Q: The binder covers a largely hydrophobic patch on the PTS glucose transporter subunit IIA from Erysipelotrichaceae, formed by a short helix, nearby loops and the face of a sheet.

The target sequence is MLNLFKKEIQICSPVAGRTQNIESVNDPMFSQKMMGDGIAISPSEGKFYAVESGVLSAFFPTMHAYGITCDNGVEILVHLGIDTVNANGNGFTSTKKQGDRIEKGDLIITVDLDNLKQTYDMTTMVVITNLNNKTIIKKNIDQNVTHSDTILTLK

The starting design, a 68-residue minibinder, is NKLLDRVIAELRPIIDDPKETIAKVKELQAELPKEDVSEADRAETAKFLDLFEELSAMKVPMVEVNNQ

This is the structural model for those sequences.
Amino acid sequence: MLNLFKKEIQICSPVAGRTQNIESVNDPMFSQKMMGDGIAISPSEGKFYAVESGVLSAFFPTMHAYGITCDNGVEILVHLGIDTVNANGNGFTSTKKQGDRIEKGDLIITVDLDNLKQTYDMTTMVVITNLNNKTIIKKNIDQNVTHSDTILTLK
Amino acid sequence: NKLLDRVIAELRPIIDDPKETIAKVKELQAELPKEDVSEADRAETAKFLDLFEELSAMKVPMVEVNNQ
């Protein structure tokens, strides 16, 4: 009996921290889901990882956001903090570039979290910018997570 | 900020079409200086539109927006 159920897709947290509803983010771009539905994380560490395997289809020069076109066709944006484009890449480092093939759990961006938090709200948003006909069936809200923990389940 | 609320309402029906979204954002940016609103509301709305344009450009196929 092949494929008794539709395959669930599990999206991992990009960062260690505490999850919260996207609606609670202090930025209407995200809280009103203008970039898509998703989840937010208040980070406790400064290492940000690939949430799924695919292609790093968007990588901002200022490194405050990255986008993955997943192998399953889902497109995901990870946005590091609020208004962090204004840091102009200060406090961000990466060995990755746009177009790179990435695997779930690969390190994408490292930030100096303690320094950035002095100026910026570092709440990080994970939003599904293209659901590819899937539905978010579970959000792991109000939990402490690491980058290996599932925060969104799609089906 | 009633201006931002209106801008969001105008963009929401088209957010799944990145090319249409980007075109609408540029139209809204061009009209923004003409709005009869406080400078604070105008600035907040301008910031929203700038960020929305930047993030929406990610959703357009790379070959169309990338001049590699």

How do they fit together?

A: The binder's third helix lays Phe48, Leu51, Phe52, Leu55 and Met58 across the patch, which includes the target's Met29, Met34, Met35, Phe60 and Leu77. From its first helix, Ile8 and Arg12 reach the target's Gln32 and Met34. Every structure here, and every gain, loss or tie, is computed rather than measured.

Q: Each candidate is built on the parent, the best design so far, and compared with it. Do R12Y, I15F and F52Y together make the association less stable?

A: Yes, the predicted association is far less stable. In the parent, the binder's Arg12 hydrogen-bonds to the target's Gln32, Ile15 sits in a loop grazing Lys33 and Met34, and Phe52 nestles among Met29, Met34 and Met35. The candidate cannot be placed reliably. Losing arginine's hydrogen bonds or pushing a hydroxyl among methionines could each hurt, but the substitutions cannot be separated.

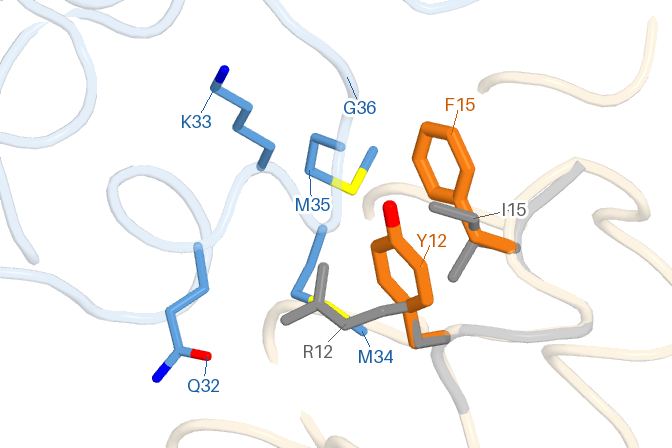
R12Y and I15F near the target's Gln32, Lys33 and Met34, with the candidate laid onto the parent, old side chains gray, new ones orange and target residues blue. Here and below, any dashes link polar atoms that lie close in one sampled model; the text goes by what most predictions agree on, which may be fewer bonds.

Q: Is F48M likely to be harmful to binding?

A: Yes, it is predicted to be harmful. The binder's Phe48, in the third helix, rests against the target's Pro28, Met29 and Met34, and with methionine there no dependable arrangement emerges. Methionine is hydrophobic too, so the loss suggests that the broad, rigid ring matters.

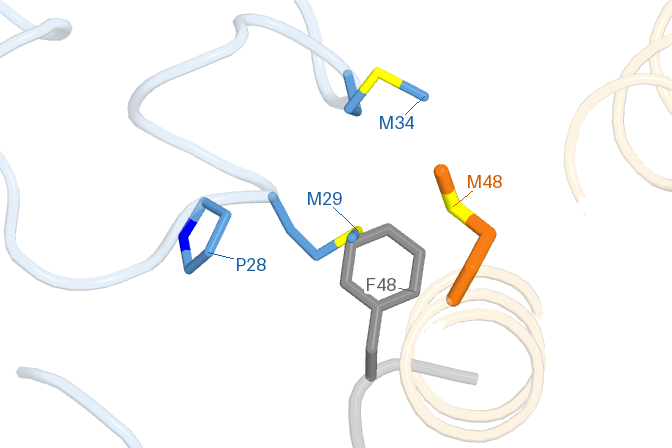
F48M beside the target's Pro28, Met29 and Met34.

Q: Could L11V, K47R and L55F give the binder a tighter hold?

A: No, the modelled hold stays similar. In the first helix, the binder's Val11 meets the target's Met34 more fully than leucine does. In the third, Arg47 gives up lysine's salt bridge to Asp83, while Phe55 keeps leucine's contacts with Phe30, Met35, Leu77 and His79 and trades Phe60 for Met29. Gains and losses may cancel, and the parent stays.

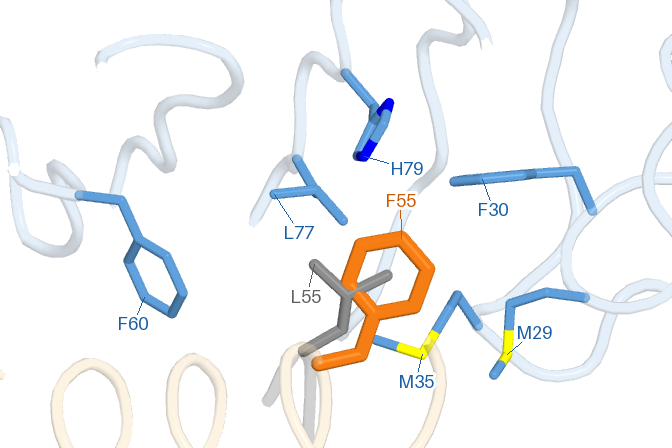
L55F among the target's Met29, Phe30, Met35, Phe60, Leu77 and His79.

Q: Is F52K a gain-of-affinity substitution?

A: No, it reduces predicted affinity. The binder's Phe52 lies against the target's Met29, Met34 and Met35, and the lysine version finds no convincing placement. These nonpolar side chains probably offer a charged amine nothing to replace the water it would shed.

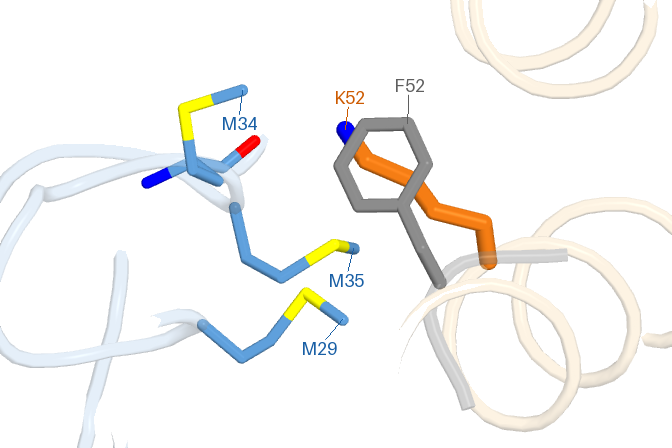
F52K by the target's Met29, Met34 and Met35, with the candidate laid onto the parent.

Q: True or false: F52L makes the design a weaker binder.

A: False; its computed binding barely shifts. The binder's Leu52 keeps the target's Met29 but no longer reaches Met34 or Met35, and a few contacts lapse elsewhere, including a hydrogen bond from Arg12 to Gln32. Staying nonpolar seems to matter more here than being aromatic. With no gain, the parent keeps Phe52.

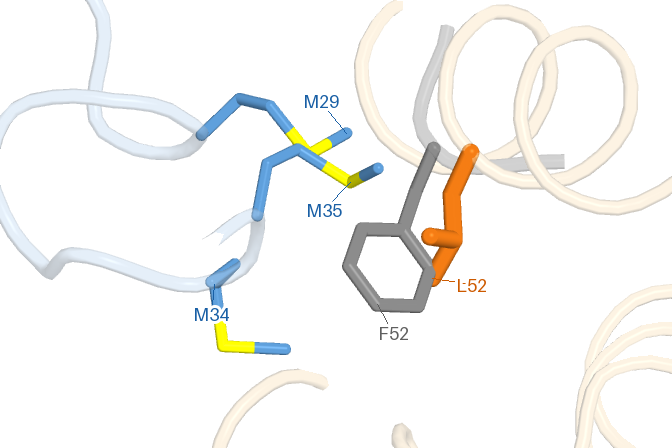
F52L beside the target's Met29, Met34 and Met35.

Q: Does F52R raise, lower or preserve binding?

A: It lowers predicted binding. Phenylalanine's contacts with the target's methionines give way to a complex too uncertain to interpret. Arginine fares as lysine does, which supports the inference that this site rejects a positive charge.

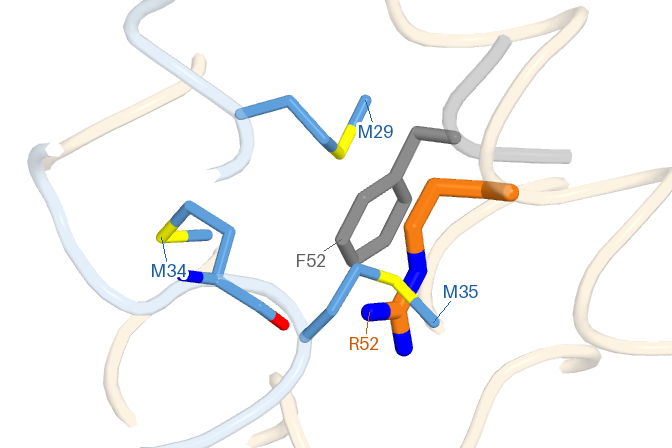
R52 of the F52R candidate, laid onto the parent, near the target's Met29, Met34 and Met35.

Q: Does F48L make the association less stable?

A: Yes, much less stable in the prediction. Without the binder's ring against the target's Pro28, Met29 and Met34, there is again no trustworthy fit. Leucine is tolerated at binder position 52, one helical turn away, yet neither it nor methionine replaces Phe48, so this spot probably needs the ring's size and flat shape.

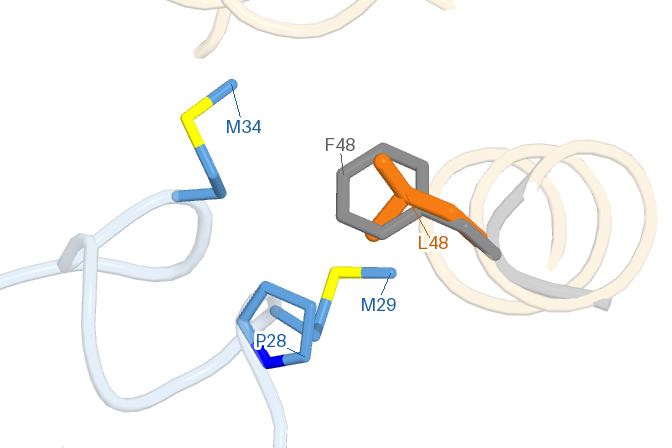
F48L near the target's Pro28, Met29 and Met34, with the candidate laid onto the parent.

Q: Is L4I likely to be harmful to binding?

A: No, it is predicted to be neutral. The binder's Leu4, early in the first helix, only brushes the target's Pro28, and isoleucine does the same. Ile15 settles against Met34, but reshaping a side chain at the fringe apparently changes little. The parent stays.

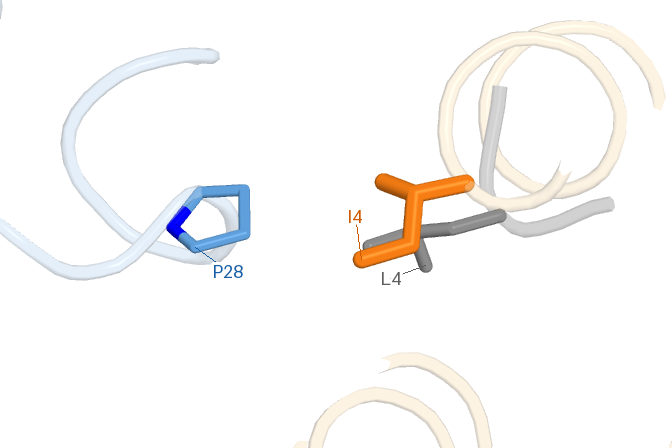
L4I near the target's Pro28.

Q: Could N66R give the binder a tighter hold?

A: Yes, the modelled hold is far tighter. The binder's Asn66, near the end of the third helix, has no lasting contact in the parent. Arginine lies against the target's Glu75 and forms a salt bridge, plausibly anchoring that end. Other contacts shift too: the binder's Glu54 gains Val85 and Met58 gains Ala65, while Leu55 loses Leu77. This candidate becomes the parent.

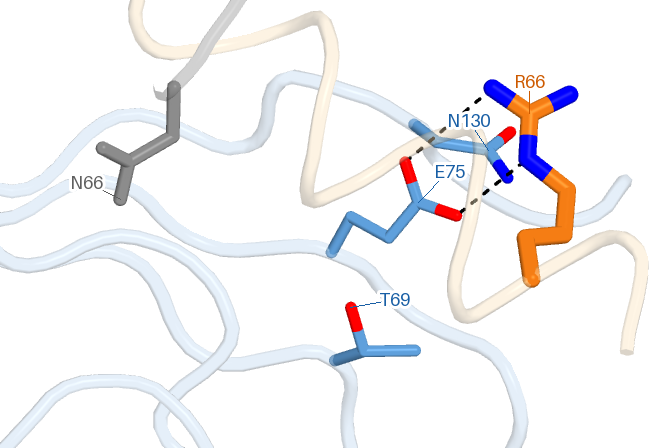
N66R near the target's Thr69, Glu75 and Asn130, with the old binder laid onto the new complex.

Q: Do I15F, P61Q and R66H add up to a gain of affinity?

A: No, they reduce predicted affinity. The binder's Phe15 touches the target's Met34, as isoleucine does. In the third helix, Gln61 hydrogen-bonds to Gln98, where proline simply rests against it. His66 exchanges the salt bridge for hydrogen bonds to Glu75 and the backbone of Gly73, and also meets Thr69. Losing the charge pair may cost something, but these contacts do not clearly explain the decline, and no substitution is isolated. The parent stays.

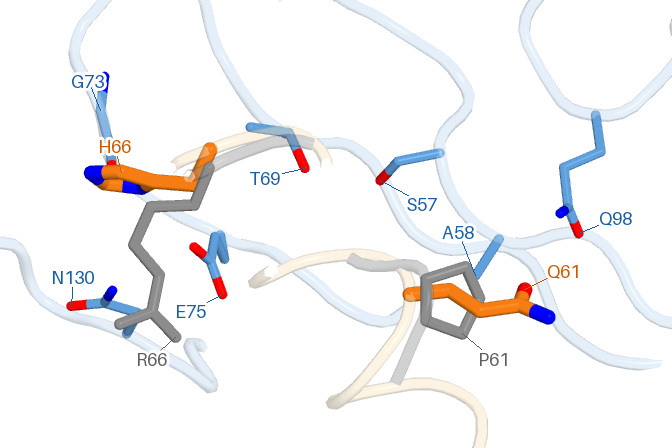
R66H and P61Q with the target's Thr69, Gly73, Glu75 and Gln98.

Q: True or false: R66F makes the design a weaker binder.

A: True, it is predicted to be far weaker. The salt bridge to the target's Glu75 disappears, the binder's Phe66 finds no consistent partner, and the binder sits differently on the target. A nonpolar ring can neither pair with a carboxylate nor donate a conventional hydrogen bond, which probably leaves this end unanchored.

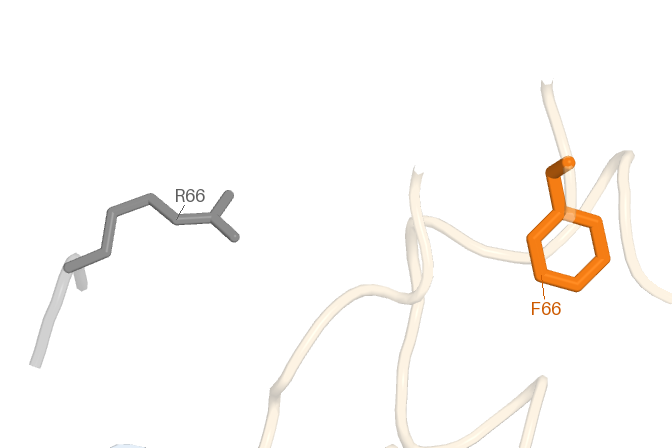
R66F with the old binder laid onto the new complex and no target residue close enough to be drawn.

Q: Does P61L raise, lower or preserve binding?

A: It raises predicted binding. The binder's Pro61 touches the target's Gln98, whereas leucine lies against Ala58 and Phe60, extending the hydrophobic contact. The binder's Lys47 also regains its packing against Asp83. Removing a proline may steady the third helix as well, by restoring a backbone hydrogen-bond donor. Leu61 joins Arg66 in the new parent.

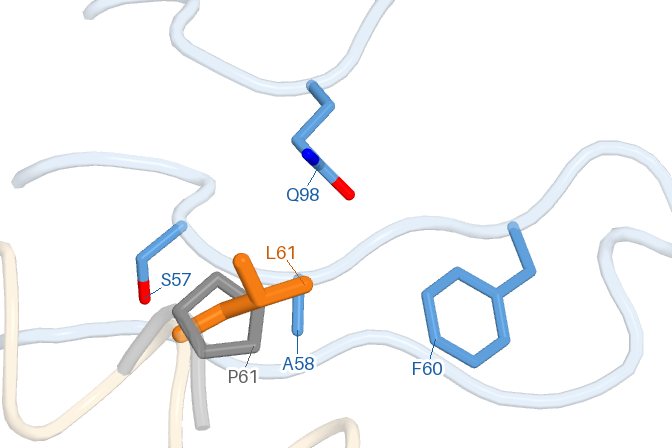
P61L near the target's Ser57, Ala58, Phe60 and Gln98.

Q: Do F48L, L61Q and M62S make the association less stable?

A: Yes, the computed association is much less stable. The binder's Leu48 keeps only the target's Met29, and Gln61 leaves Ala58 and Phe60 to skim Gln98. Met62, also in the third helix, covers Ala58, Gly67, Glu75 and Ile76 in the parent, with a backbone hydrogen bond to Thr69; the small serine meets only Ser57. The whole binder shifts. F48L is already very damaging alone in an earlier parent, so the share of the other two is uncertain.

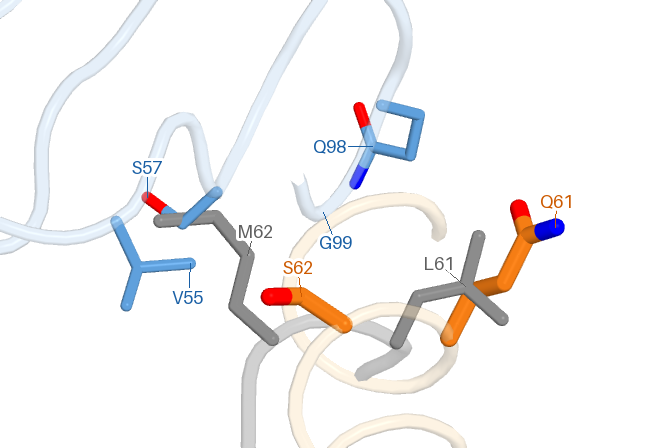
M62S and L61Q near the target's Val55, Ser57 and Gln98, with the old binder laid onto the new complex.

Q: Is V63I likely to be harmful to binding?

A: No, the predicted effect is neutral. At binder position 63, late in the third helix, both side chains only graze the target's Glu75, so the extra carbon seems to have little to press against. Neighbouring Met62 trades the target's Ile76 for Thr129. The parent keeps valine.

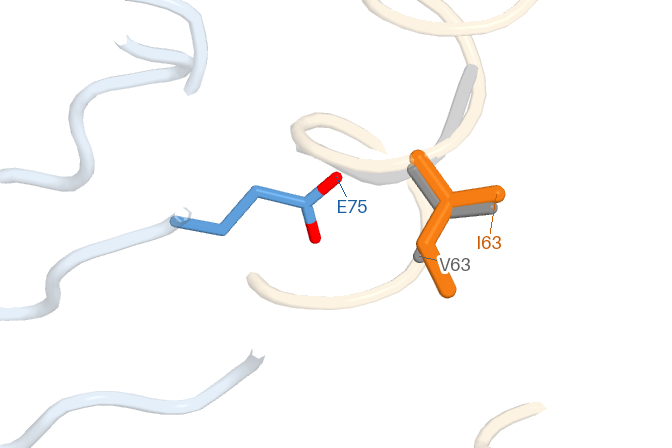
V63I beside the target's Glu75.

Q: Could K59R give the binder a tighter hold?

A: No, the modelled hold stays similar. From the third helix, the binder's lysine and arginine both lean on the target's Met35 and Thr129. Neither forms a salt bridge, so their long stems probably serve equally well. The parent keeps lysine.

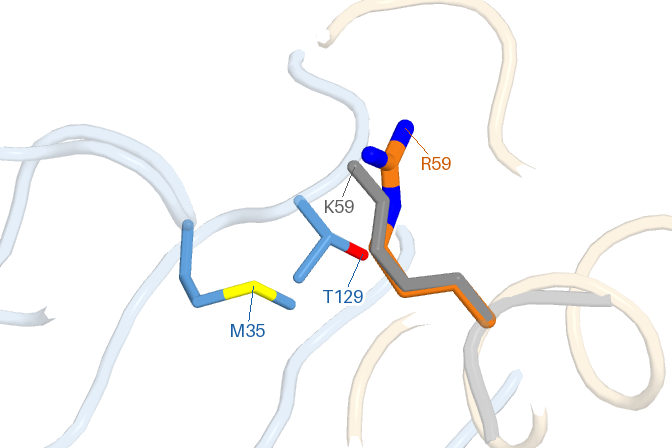
K59R against the target's Met35 and Thr129.

Q: Do I15K, V63Q and R66N add up to a gain of affinity?

A: Yes, predicted affinity improves, and this becomes the parent. The binder's Lys15 keeps isoleucine's contact with the target's Met34, and Gln63, like valine, hardly reaches Glu75. Asn66 gives up the salt bridge but meets Thr69 and hydrogen-bonds to Glu75 and the backbone of Gly73.

Asparagine makes no such contacts in the starting design, so its value seems to depend on the surroundings, perhaps including Leu61. Histidine makes the same contacts in a losing candidate, so they alone do not explain the gain, and no single substitution can take the credit.

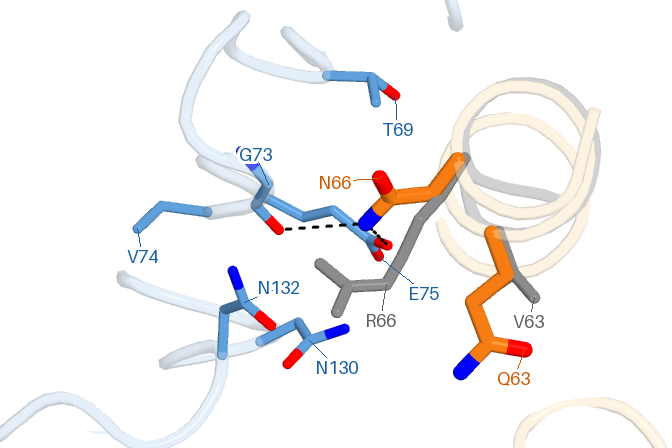
R66N and V63Q near the target's Thr69, Gly73, Glu75 and Asn130.

Q: Which design is best overall?

A: That last candidate, which is predicted to bind far better than the start, with a confidently modelled interface. It carries I15K, P61L and V63Q, with position 66 back at asparagine.

Its sequence is NKLLDRVIAELRPIKDDPKETIAKVKELQAELPKEDVSEADRAETAKFLDLFEELSAMKVLMQEVNNQ

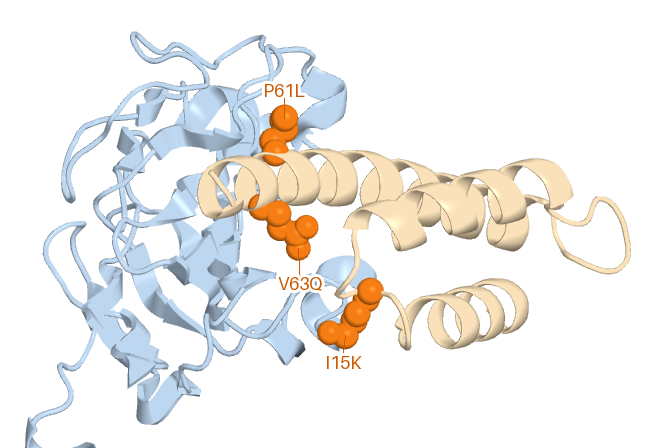
The final complex, with the target pale blue, the binder pale orange and side chains that differ from the start as orange spheres.

Q: What does this target want from a binder?

A: The predictions favor a hydrophobic helix face with polar contacts at its ends. Binder position 48 calls for phenylalanine against the target's Pro28 and Met29, and position 52 for phenylalanine or leucine beside the methionines. Leu55, Met58 and Met62 continue that face, though none is varied alone, and leucine at 61 usefully covers the target's Ala58 and Phe60.

Position 66 favors a polar partner for the target's Glu75, either arginine or, in the final setting, asparagine. The binder's Arg12 and Lys47 pair with Gln32 and Asp83, but their individual worth is untested. Conservative changes at 4, 59 and 63 make little difference. The predictions argue against methionine or leucine at 48, a positive charge at 52 and phenylalanine at 66.